The target was a protein N-acetyltransferase of the RimJ/RimL family, from Actinomycetes.

Target sequence: MPDLTAFDQPVGDLVPGWGPRQPTDPPADVAAMEAMVEATLSAPGMETMVLRPLGGTAAGLASFMRIDPGFGQVEVAGVLYARSLQRTRAATEAIHLLARHVFETLGYRRFEWKCDSLNEASRRAARRLGFTYEGRFRQHMVIKGRNRDTDWFSITDGEWPAVRAAHEQWLDPANFDEDGRQRSSLSEAVGGL

Starting minibinder sequence: MTLFEKYFKKFKKMGDKYDKAEDYVGYRKATDKFIERAKKALKDYPEELSKLLFAINRYNNIS

A model of the two together, with the target as the first chain:
Amino acid sequence: MPDLTAFDQPVGDLVPGWGPRQPTDPPADVAAMEAMVEATLSAPGMETMVLRPLGGTAAGLASFMRIDPGFGQVEVAGVLYARSLQRTRAATEAIHLLARHVFETLGYRRFEWKCDSLNEASRRAARRLGFTYEGRFRQHMVIKGRNRDTDWFSITDGEWPAVRAAHEQWLDPANFDEDGRQRSSLSEAVGGL
Amino acid sequence: MTLFEKYFKKFKKMGDKYDKAEDYVGYRKATDKFIERAKKALKDYPEELSKLLFAINRYNNIS
């Protein structure tokens, strides 16, 4: 079982993905970086997980936010991949395992993905992972003096068995060749739903 | 357009092509090559290069 809830390695490699769309400015040096990670790990109202490939070192962070046990809903947020994890099979597996935890361990009804409406890569990723677009909150936030419209996506518990099967089909080792290239896309598996 | 803006626009166009094709192996290889070339081309413009490298990392994170 992947170690999604433990932090047992330095996170120095995890921060290269920090950028202007984060709610805070990028850290100025290594000490500021370590302070930022520590503050994130201890932030109230968030549960932050270390993403660690089996047999490897920590390569990312992801957080559960807006955790509501009463309604059985939670958002995945604060996803930060080290370069080695970006655009890999392991990065997709990380989100799959978070979704499995939400639906199968916590028994929740709704798993949310939100992003800036201008972030086309995040919108494509949400759709690829099986999230359904729900709408755009116009003028939702102001971040660093700029307007942010926010797109809302979700997977519901009724959808999860089919979405899980599409994830498992795509993640199957037989779907990848010797060079690590997929034989069929996750978008195809999800689009069949 | 600044040098940062010119290079970042070029990076986004390249990255979108690979993402639409779902060619993630190609995306990672193309990103590495792009960064290597940008470091050479912008060696005399360290502030522009720093902005570019930060923007690329942010763009490659999907949240």
């Amino acid at each position: 079982m992947p170690d999604l809830t433990a932090f047992d390695q330095p996170v120095g490699d995890l921060v290269p993905g920090w950028g202007p769309r984060q709610p805070t400015d990028p850290p100025a040096d290594v000490a500021a970086m370590e302070a930022m990670v520590e503050a994130t790990l201890s932030a109230p109202g968030m549960e932050t997980m270390v993403l660690r490939p089996l047999g490897g070192t920590a390569a990312g962070l992801a957080s559960f936010m807006r955790i509501d046990p009463g309604f059985g809903q939670v958002e995945v947020a604060g996803v930060l991949y080290a370069r080695s994890l970006q655009r890999t099979r392991a990065a997709t597996e990380a989100i799959h395992l978070l979704a499995r935890h939400v639906f199968e361990t916590l028994g929740y009804r709704r798993f949310e993905w939100k992003c800036d409406s201008l972030n086309e890569a995040s919108r494509r990723a949400a759709r690829r992972l099986g999230f359904t677009y729900e709408g755009r909150f116009r003028q939702h936030m102001v971040i660093k003096g700029r307007n942010r419209d926010t797109d809302w996506f979700s997977i519901t518990d009724g959808e999860w068995p089919a979405v899980r099967a599409a994830h498992e089909q795509w993640l199957d080792p037989a779907n990848f060749d010797e060079d690590g290239r997929q034989r069929s896309s996750l978008s195809e598996a999800v689009g069949g739903l | 357009m600044t040098l940062f803006e010119k290079y970042f626009k070029k990076f986004k166009k390249m990255g979108d092509k690979y993402d639409k094709a779902e060619d993630y192996v190609g995306y990672r290889k193309a990103t590495d090559k792009f960064i290597e070339r940008a470091k050479k081309a912008l060696k005399d413009y360290p502030e522009e290069l720093s902005k570019l490298l930060f923007a690329i990392n942010r763009y490659n994170n999907i949240s």

All structures and binding outcomes here were predicted, with no experimental measurement behind them.

## Variant 1: positions 54 and 60

Two mutations were made in binder helix 3: Phe54 to Tyr and Asn60 to Ser. Phe54 had no steady target contact, while Asn60 rested against target Gln86 and hydrogen-bonded through its backbone to target Arg87. Computed binding went up, and this variant became the reference. The binder shifted, Tyr54 met target Pro26, and Ser60 kept only the backbone bond. Neither mutation could be credited alone.

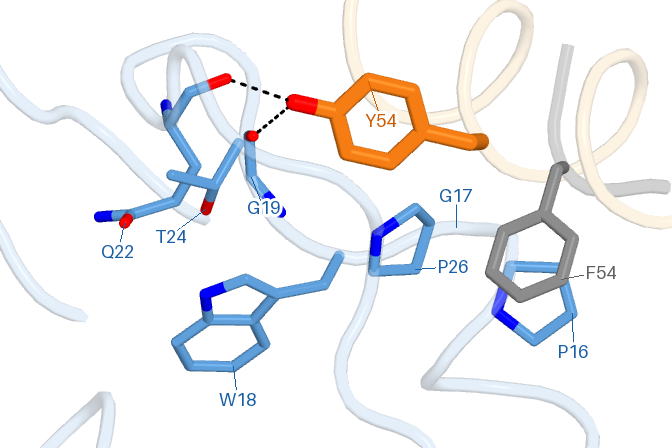
Phe54 (gray) to Tyr (orange), with target residues including Gln22, Thr24 and Pro26 in blue. In every panel, a dashed line is a polar contact in that particular model; some don't hold up in repeat predictions, and the text doesn't count them.

## Variant 2: position 28

Arg28 to Gly removed a helix 2 side chain that lay against target Arg87 and Thr88. The calculation disfavored it. Gly28 only grazed target Arg83, so lost contact probably contributed, as may glycine's tendency to loosen helices.

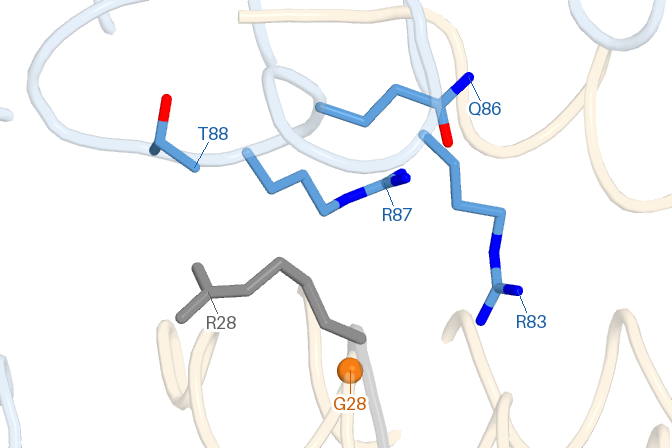
Arg28 to Gly, with target Arg83, Gln86, Arg87 and Thr88.

## Variant 3: positions 32 and 61

Asp32 to Leu was paired with Asn61 to Arg. Asp32, in helix 2, formed a salt bridge with target Arg83; Asn61, in the binder's tail, touched target Leu80 and hydrogen-bonded to the backbone of target Tyr81. The predicted loss was large, and the binder could not be placed reliably. Removing an acid and adding a base may both have suited this arginine-rich surface poorly.

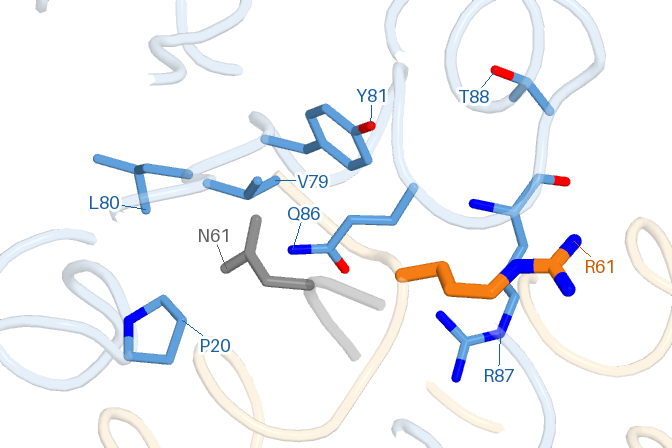
Asn61 to Arg, overlaid on the reference, with target Val79, Leu80, Tyr81 and Arg87.

## Variant 4: positions 22 and 39

This variant combined Glu22 to Thr with Lys39 to Tyr. Glu22, in the loop before helix 2, hydrogen-bonded to target Ser187 and, through its backbone, to target Gln182. Lys39, in helix 2, had no regular target partner. Computed binding fell sharply, and no dependable complex emerged. The shorter threonine may have failed to reach Ser187, though the two mutations were not separated.

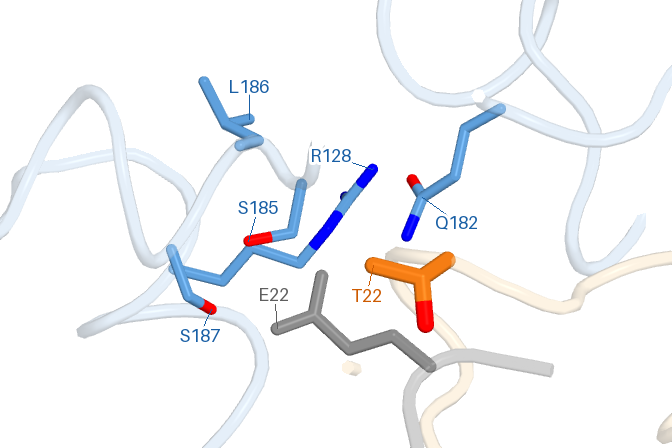
Glu22 to Thr, overlaid on the reference, with target Arg128, Gln182 and Ser187.

## Variant 5: positions 27 and 60

Tyr27 to Leu and Ser60 to Asp altered two partners of target Arg87: Tyr27 leaned on it from helix 2, and the Ser60 backbone hydrogen-bonded to it. The pair was strongly disfavored by the calculation, leaving the binder's position uncertain. Loss of the aromatic ring was one possible cause, but Asp60 could also have been responsible.

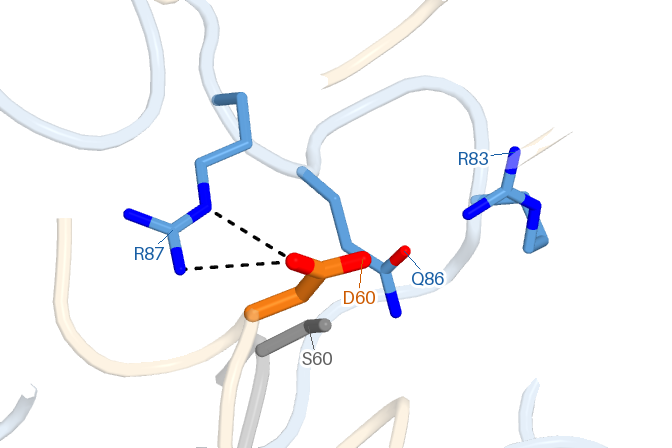
Ser60 to Asp, with target Arg83, Gln86 and Arg87.

## Variant 6: position 27

Tyr27 to Arg changed only the residue whose ring lay against target Arg87. By the model, this variant was far less likely to bind. No trustworthy contacts could be read, but a positive charge in place of the ring would plausibly repel Arg87.

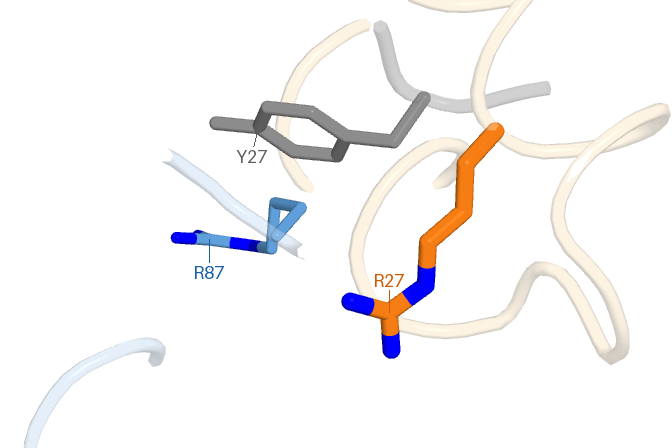
Tyr27 to Arg, overlaid on the reference, with target Arg87.

## Variant 7: position 22

Glu22 to Leu replaced the loop residue bonded to target Gln182 and Ser187. The mutation was expected to hurt greatly, and the bound arrangement was unresolved. Leucine's side chain offers neither charge nor hydrogen bonds, which likely made it a poor match for this polar site.

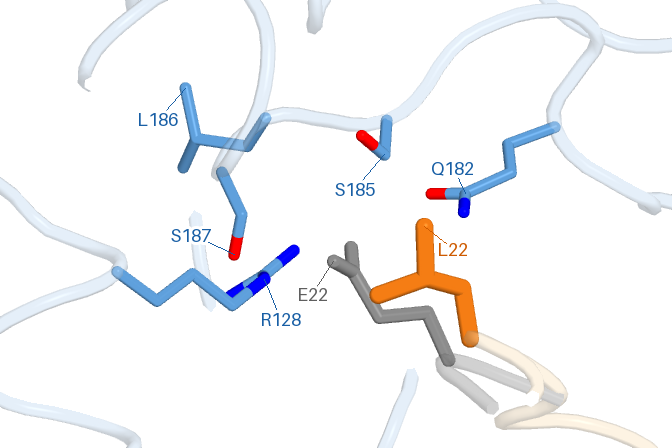
Glu22 to Leu, overlaid on the reference, with target Arg128, Gln182 and Ser187.

## Variant 8: positions 22 and 53

Here Glu22 to Leu came with Leu53 to Phe. Glu22 engaged target Gln182 and Ser187, whereas Leu53, in helix 3, made no lasting target contact. A large predicted loss followed, without a reliable placement. Leu22 alone had been enough for such a loss, and Phe53 did not rescue it.

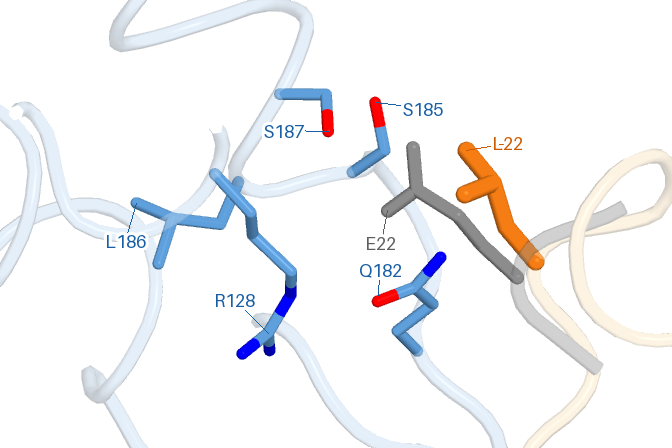
Glu22 to Leu, overlaid on the reference, with target Gln182, Ser185, Leu186 and Ser187.

## Variant 9: position 24

Tyr24 to Phe removed the hydroxyl from a helix 2 residue that sat against target Arg87 and Arg128 and hydrogen-bonded to the latter. The calculation favored it, making it the reference. Phe24 still touched both arginines, without the hydrogen bond. Binder Asp19 lost its salt bridge to target Arg124, and binder Lys20 came near that like charge. The ring apparently sufficed, but these contacts did not explain the gain.

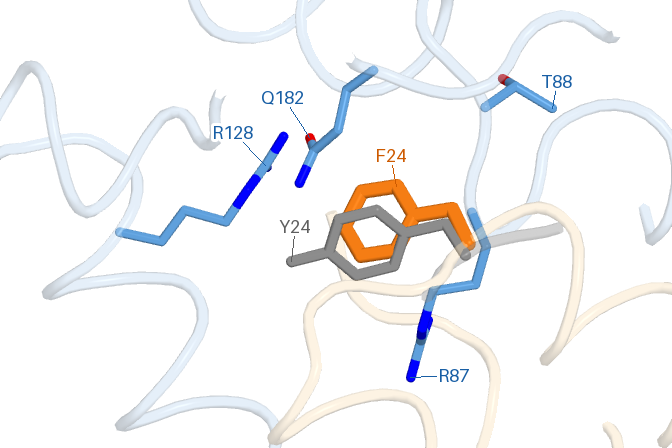
Tyr24 to Phe, with target Arg87, Thr88, Arg128 and Gln182.

## Variant 10: positions 22 and 54

Glu22 to Gln accompanied Tyr54 to Phe. In the reference, Glu22 formed a salt bridge with target Arg128 besides its hydrogen bonds, and Tyr54 touched target Pro26. Computed binding went down. Gln22 preserved the bonds to target Gln182 and Ser187 but lost the bridge, while Phe54 had no steady contact. The missing charge may have caused the loss, and the surviving bonds may have made it milder than with leucine, although position 54 could have contributed.

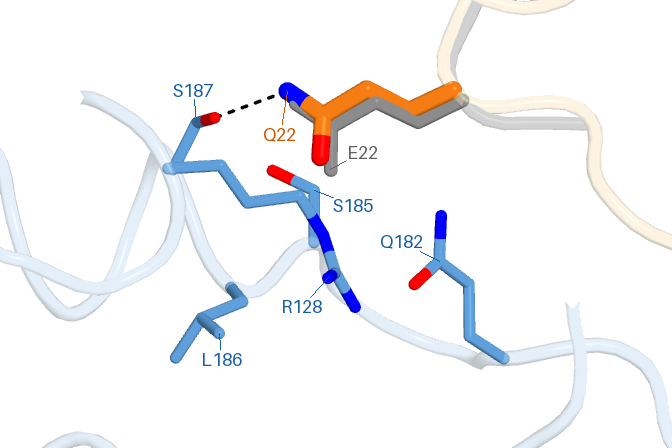
Glu22 to Gln, with target Arg128, Gln182 and Ser187.

## Variant 11: position 54

Tyr54 to Asn exchanged the ring on target Pro26 for a small amide. This brought a predicted gain and was carried forward. Asn54 made no persistent target contact, so touching Pro26 was dispensable. Binder Phe24 now reached target Thr88, and binder Arg28 hydrogen-bonded to the backbones of target Arg83 and Gln86, suggesting an indirect benefit through the seating of helix 2.

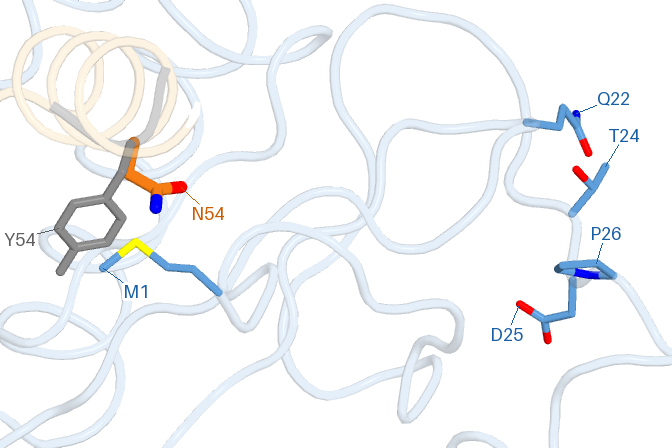
Tyr54 to Asn, with target Thr24, Asp25 and Pro26.

## Variant 12: position 22

Glu22 to Arg reversed the charge of the residue linked to target Arg128, Gln182 and Ser187. Computed binding dropped steeply, and the model found no convincing complex. Repulsion from Arg128 was a likely cause, consistent with a preference for an acid here.

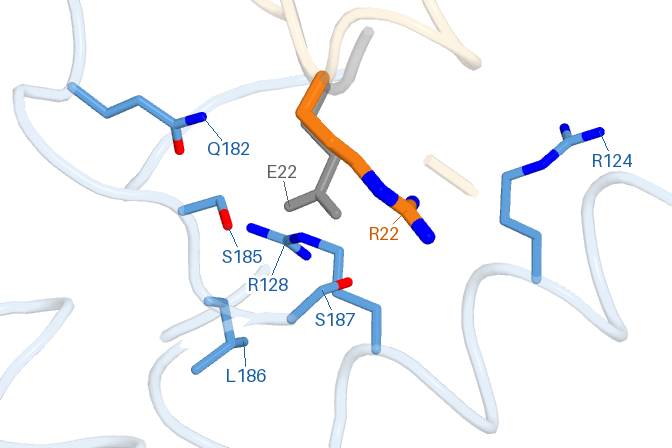
Glu22 to Arg, overlaid on the reference, with target Arg124, Arg128 and Ser187.

## Variant 13: positions 16 and 28

Asp16 to Tyr was made with Arg28 to Lys. Asp16, in helix 1, formed a salt bridge with target Arg124. Arg28 hydrogen-bonded to target Arg83 and Gln86 and lay along target Arg87 and Thr88. The combination was expected to hurt substantially. Tyr16 merely brushed Arg124, and Lys28 kept only the bond to the Gln86 backbone. Binder Asp32 lost its bridge to Arg83, although binder Asp19 regained one to Arg124. Thinner polar contacts at either site could have explained the result.

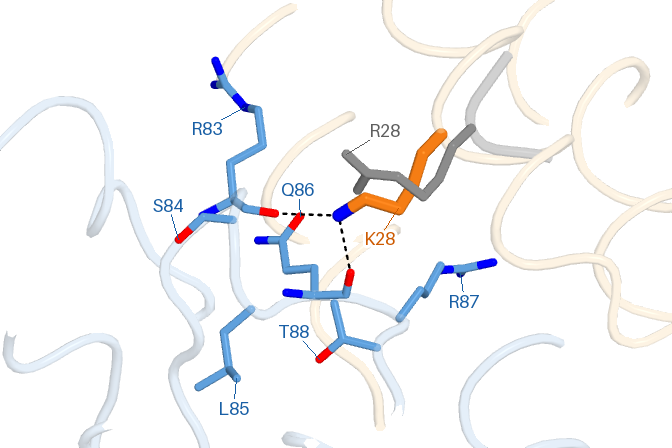
Arg28 to Lys, with target Arg83, Gln86, Arg87 and Thr88.

## Variant 14: positions 24 and 60

The mutations were Phe24 to Tyr and Ser60 to Thr. Phe24 contacted target Arg87, Thr88 and Arg128, and Ser60 touched target Gln86. The model rated this variant much less likely to bind. Tyr24 hydrogen-bonded to Arg128 but left Thr88, while Thr60 bonded to Gln86 and, through its backbone, Arg87. Binder Arg28 traded its bonds to the target backbone at Arg83 and Gln86 for one at Arg87, and binder Asn57 lost its bond to Gln86. This rearrangement may have outweighed the new bonds.

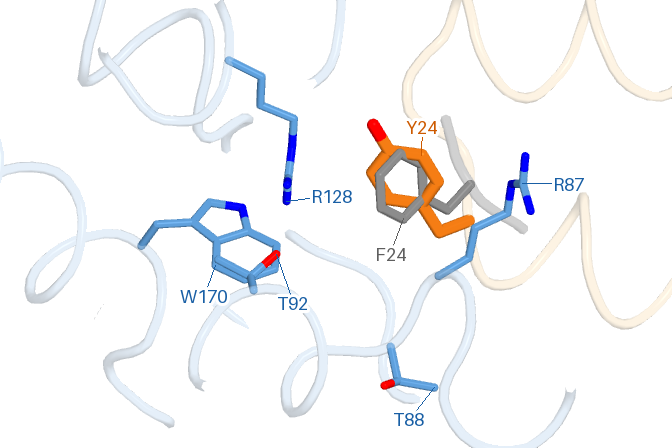
Phe24 to Tyr, with target Arg87, Thr88 and Arg128.

## Variant 15: positions 28 and 57

Arg28 to Asn was combined with Asn57 to Phe. Arg28 contacted target Arg83, Gln86, Arg87 and Thr88, with its charge close to that of Arg83. Asn57, in helix 3, hydrogen-bonded to Gln86. Computed binding rose, and both mutations entered the reference. Asn28 hydrogen-bonded to Arg83 and to the backbones of Gln86 and Arg87, while Phe57 settled against Arg83 and Gln86. Binder Ser63 gained contacts with target Thr92 and Ile95. Keeping hydrogen bonds without charge repulsion may have helped, as may the added ring.

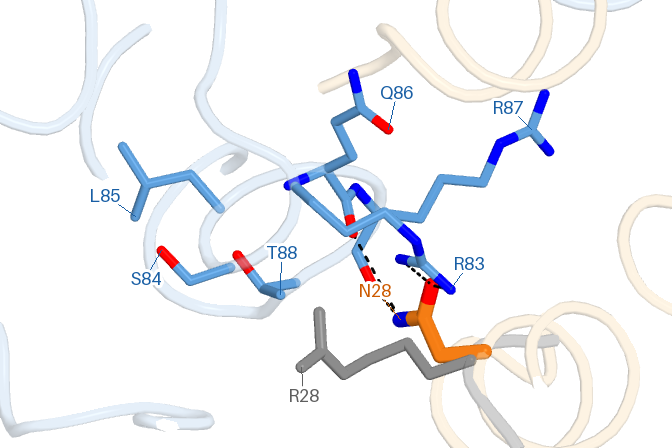
Arg28 to Asn, with target Arg83, Gln86, Arg87 and Thr88.

## Variant 16: position 61

Asn61 to Pro changed a tail residue that hydrogen-bonded to the backbones of target Val79 and Tyr81. The result was a large predicted loss. The binder moved, with Pro61 meeting target Arg87 and Ser122 instead. Binder Ile62 gained contacts with target Val79 and Trp113, but binder Phe57 and Ser60 no longer rested on target Gln86. Proline cannot donate hydrogen bonds and restricts the backbone, which probably redirected the tail.

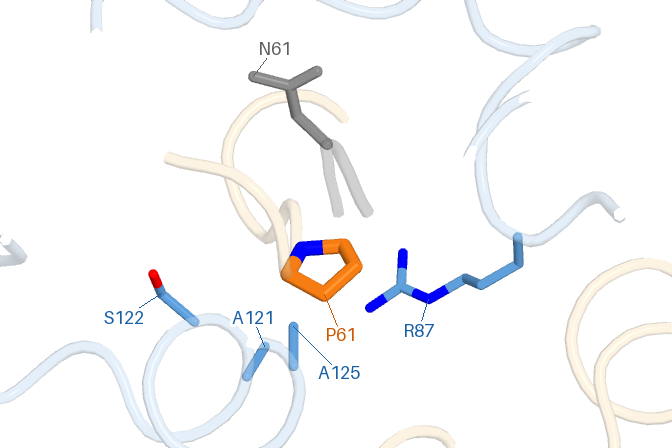
Asn61 to Pro, with the reference binder overlaid on the variant, beside target Arg87, Ala121, Ser122 and Ala125.

## The resulting design and the target's preferences

Variant 15 was the best overall, with a confidently modelled interface and predicted binding far above the starting design's. It carried Tyr24 to Phe, Arg28 to Asn, Phe54 to Asn, Asn57 to Phe and Asn60 to Ser.

Final sequence: MTLFEKYFKKFKKMGDKYDKAEDFVGYNKATDKFIERAKKALKDYPEELSKLLNAIFRYSNIS

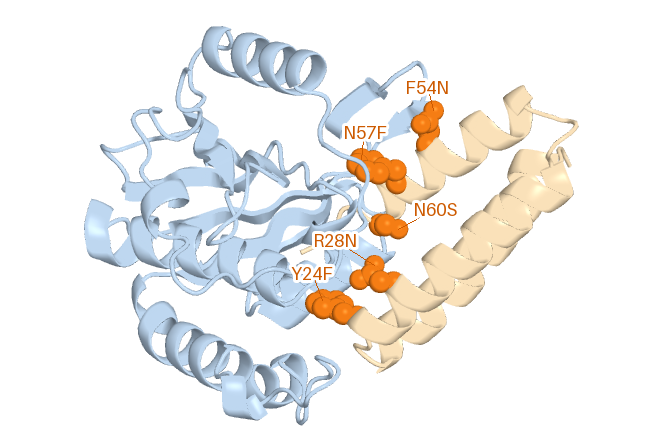
The final complex, with the target pale blue, the binder pale orange and side chains that differ from the start as orange spheres.

The predictions favored a binder that met the target's arginines with acids and aromatic rings. Binder Glu22, which paired with target Arg128 and bonded to target Ser187, had the strongest support, since every variant replacing it was disfavored. Binder Asp16, Asp19, Asp23 and Asp32 bridged to target Arg124, Arg87, Arg181 and Arg83, respectively, though none was tested alone. Beside target Arg87, the model preferred Phe to Tyr at binder position 24 and Tyr to Arg at 27.

Along target Arg83 to Arg87, the calculation favored a neutral hydrogen-bonding Asn at binder position 28 together with Phe at 57. It also favored Asn over Tyr at 54, and an Asn at 61 able to bond to the target backbone. Small Ser suited position 60, although it was only tested alongside other mutations. The predictions argued against new positive charges facing the arginines, removal of interface acids, glycine at 28 and proline at 61.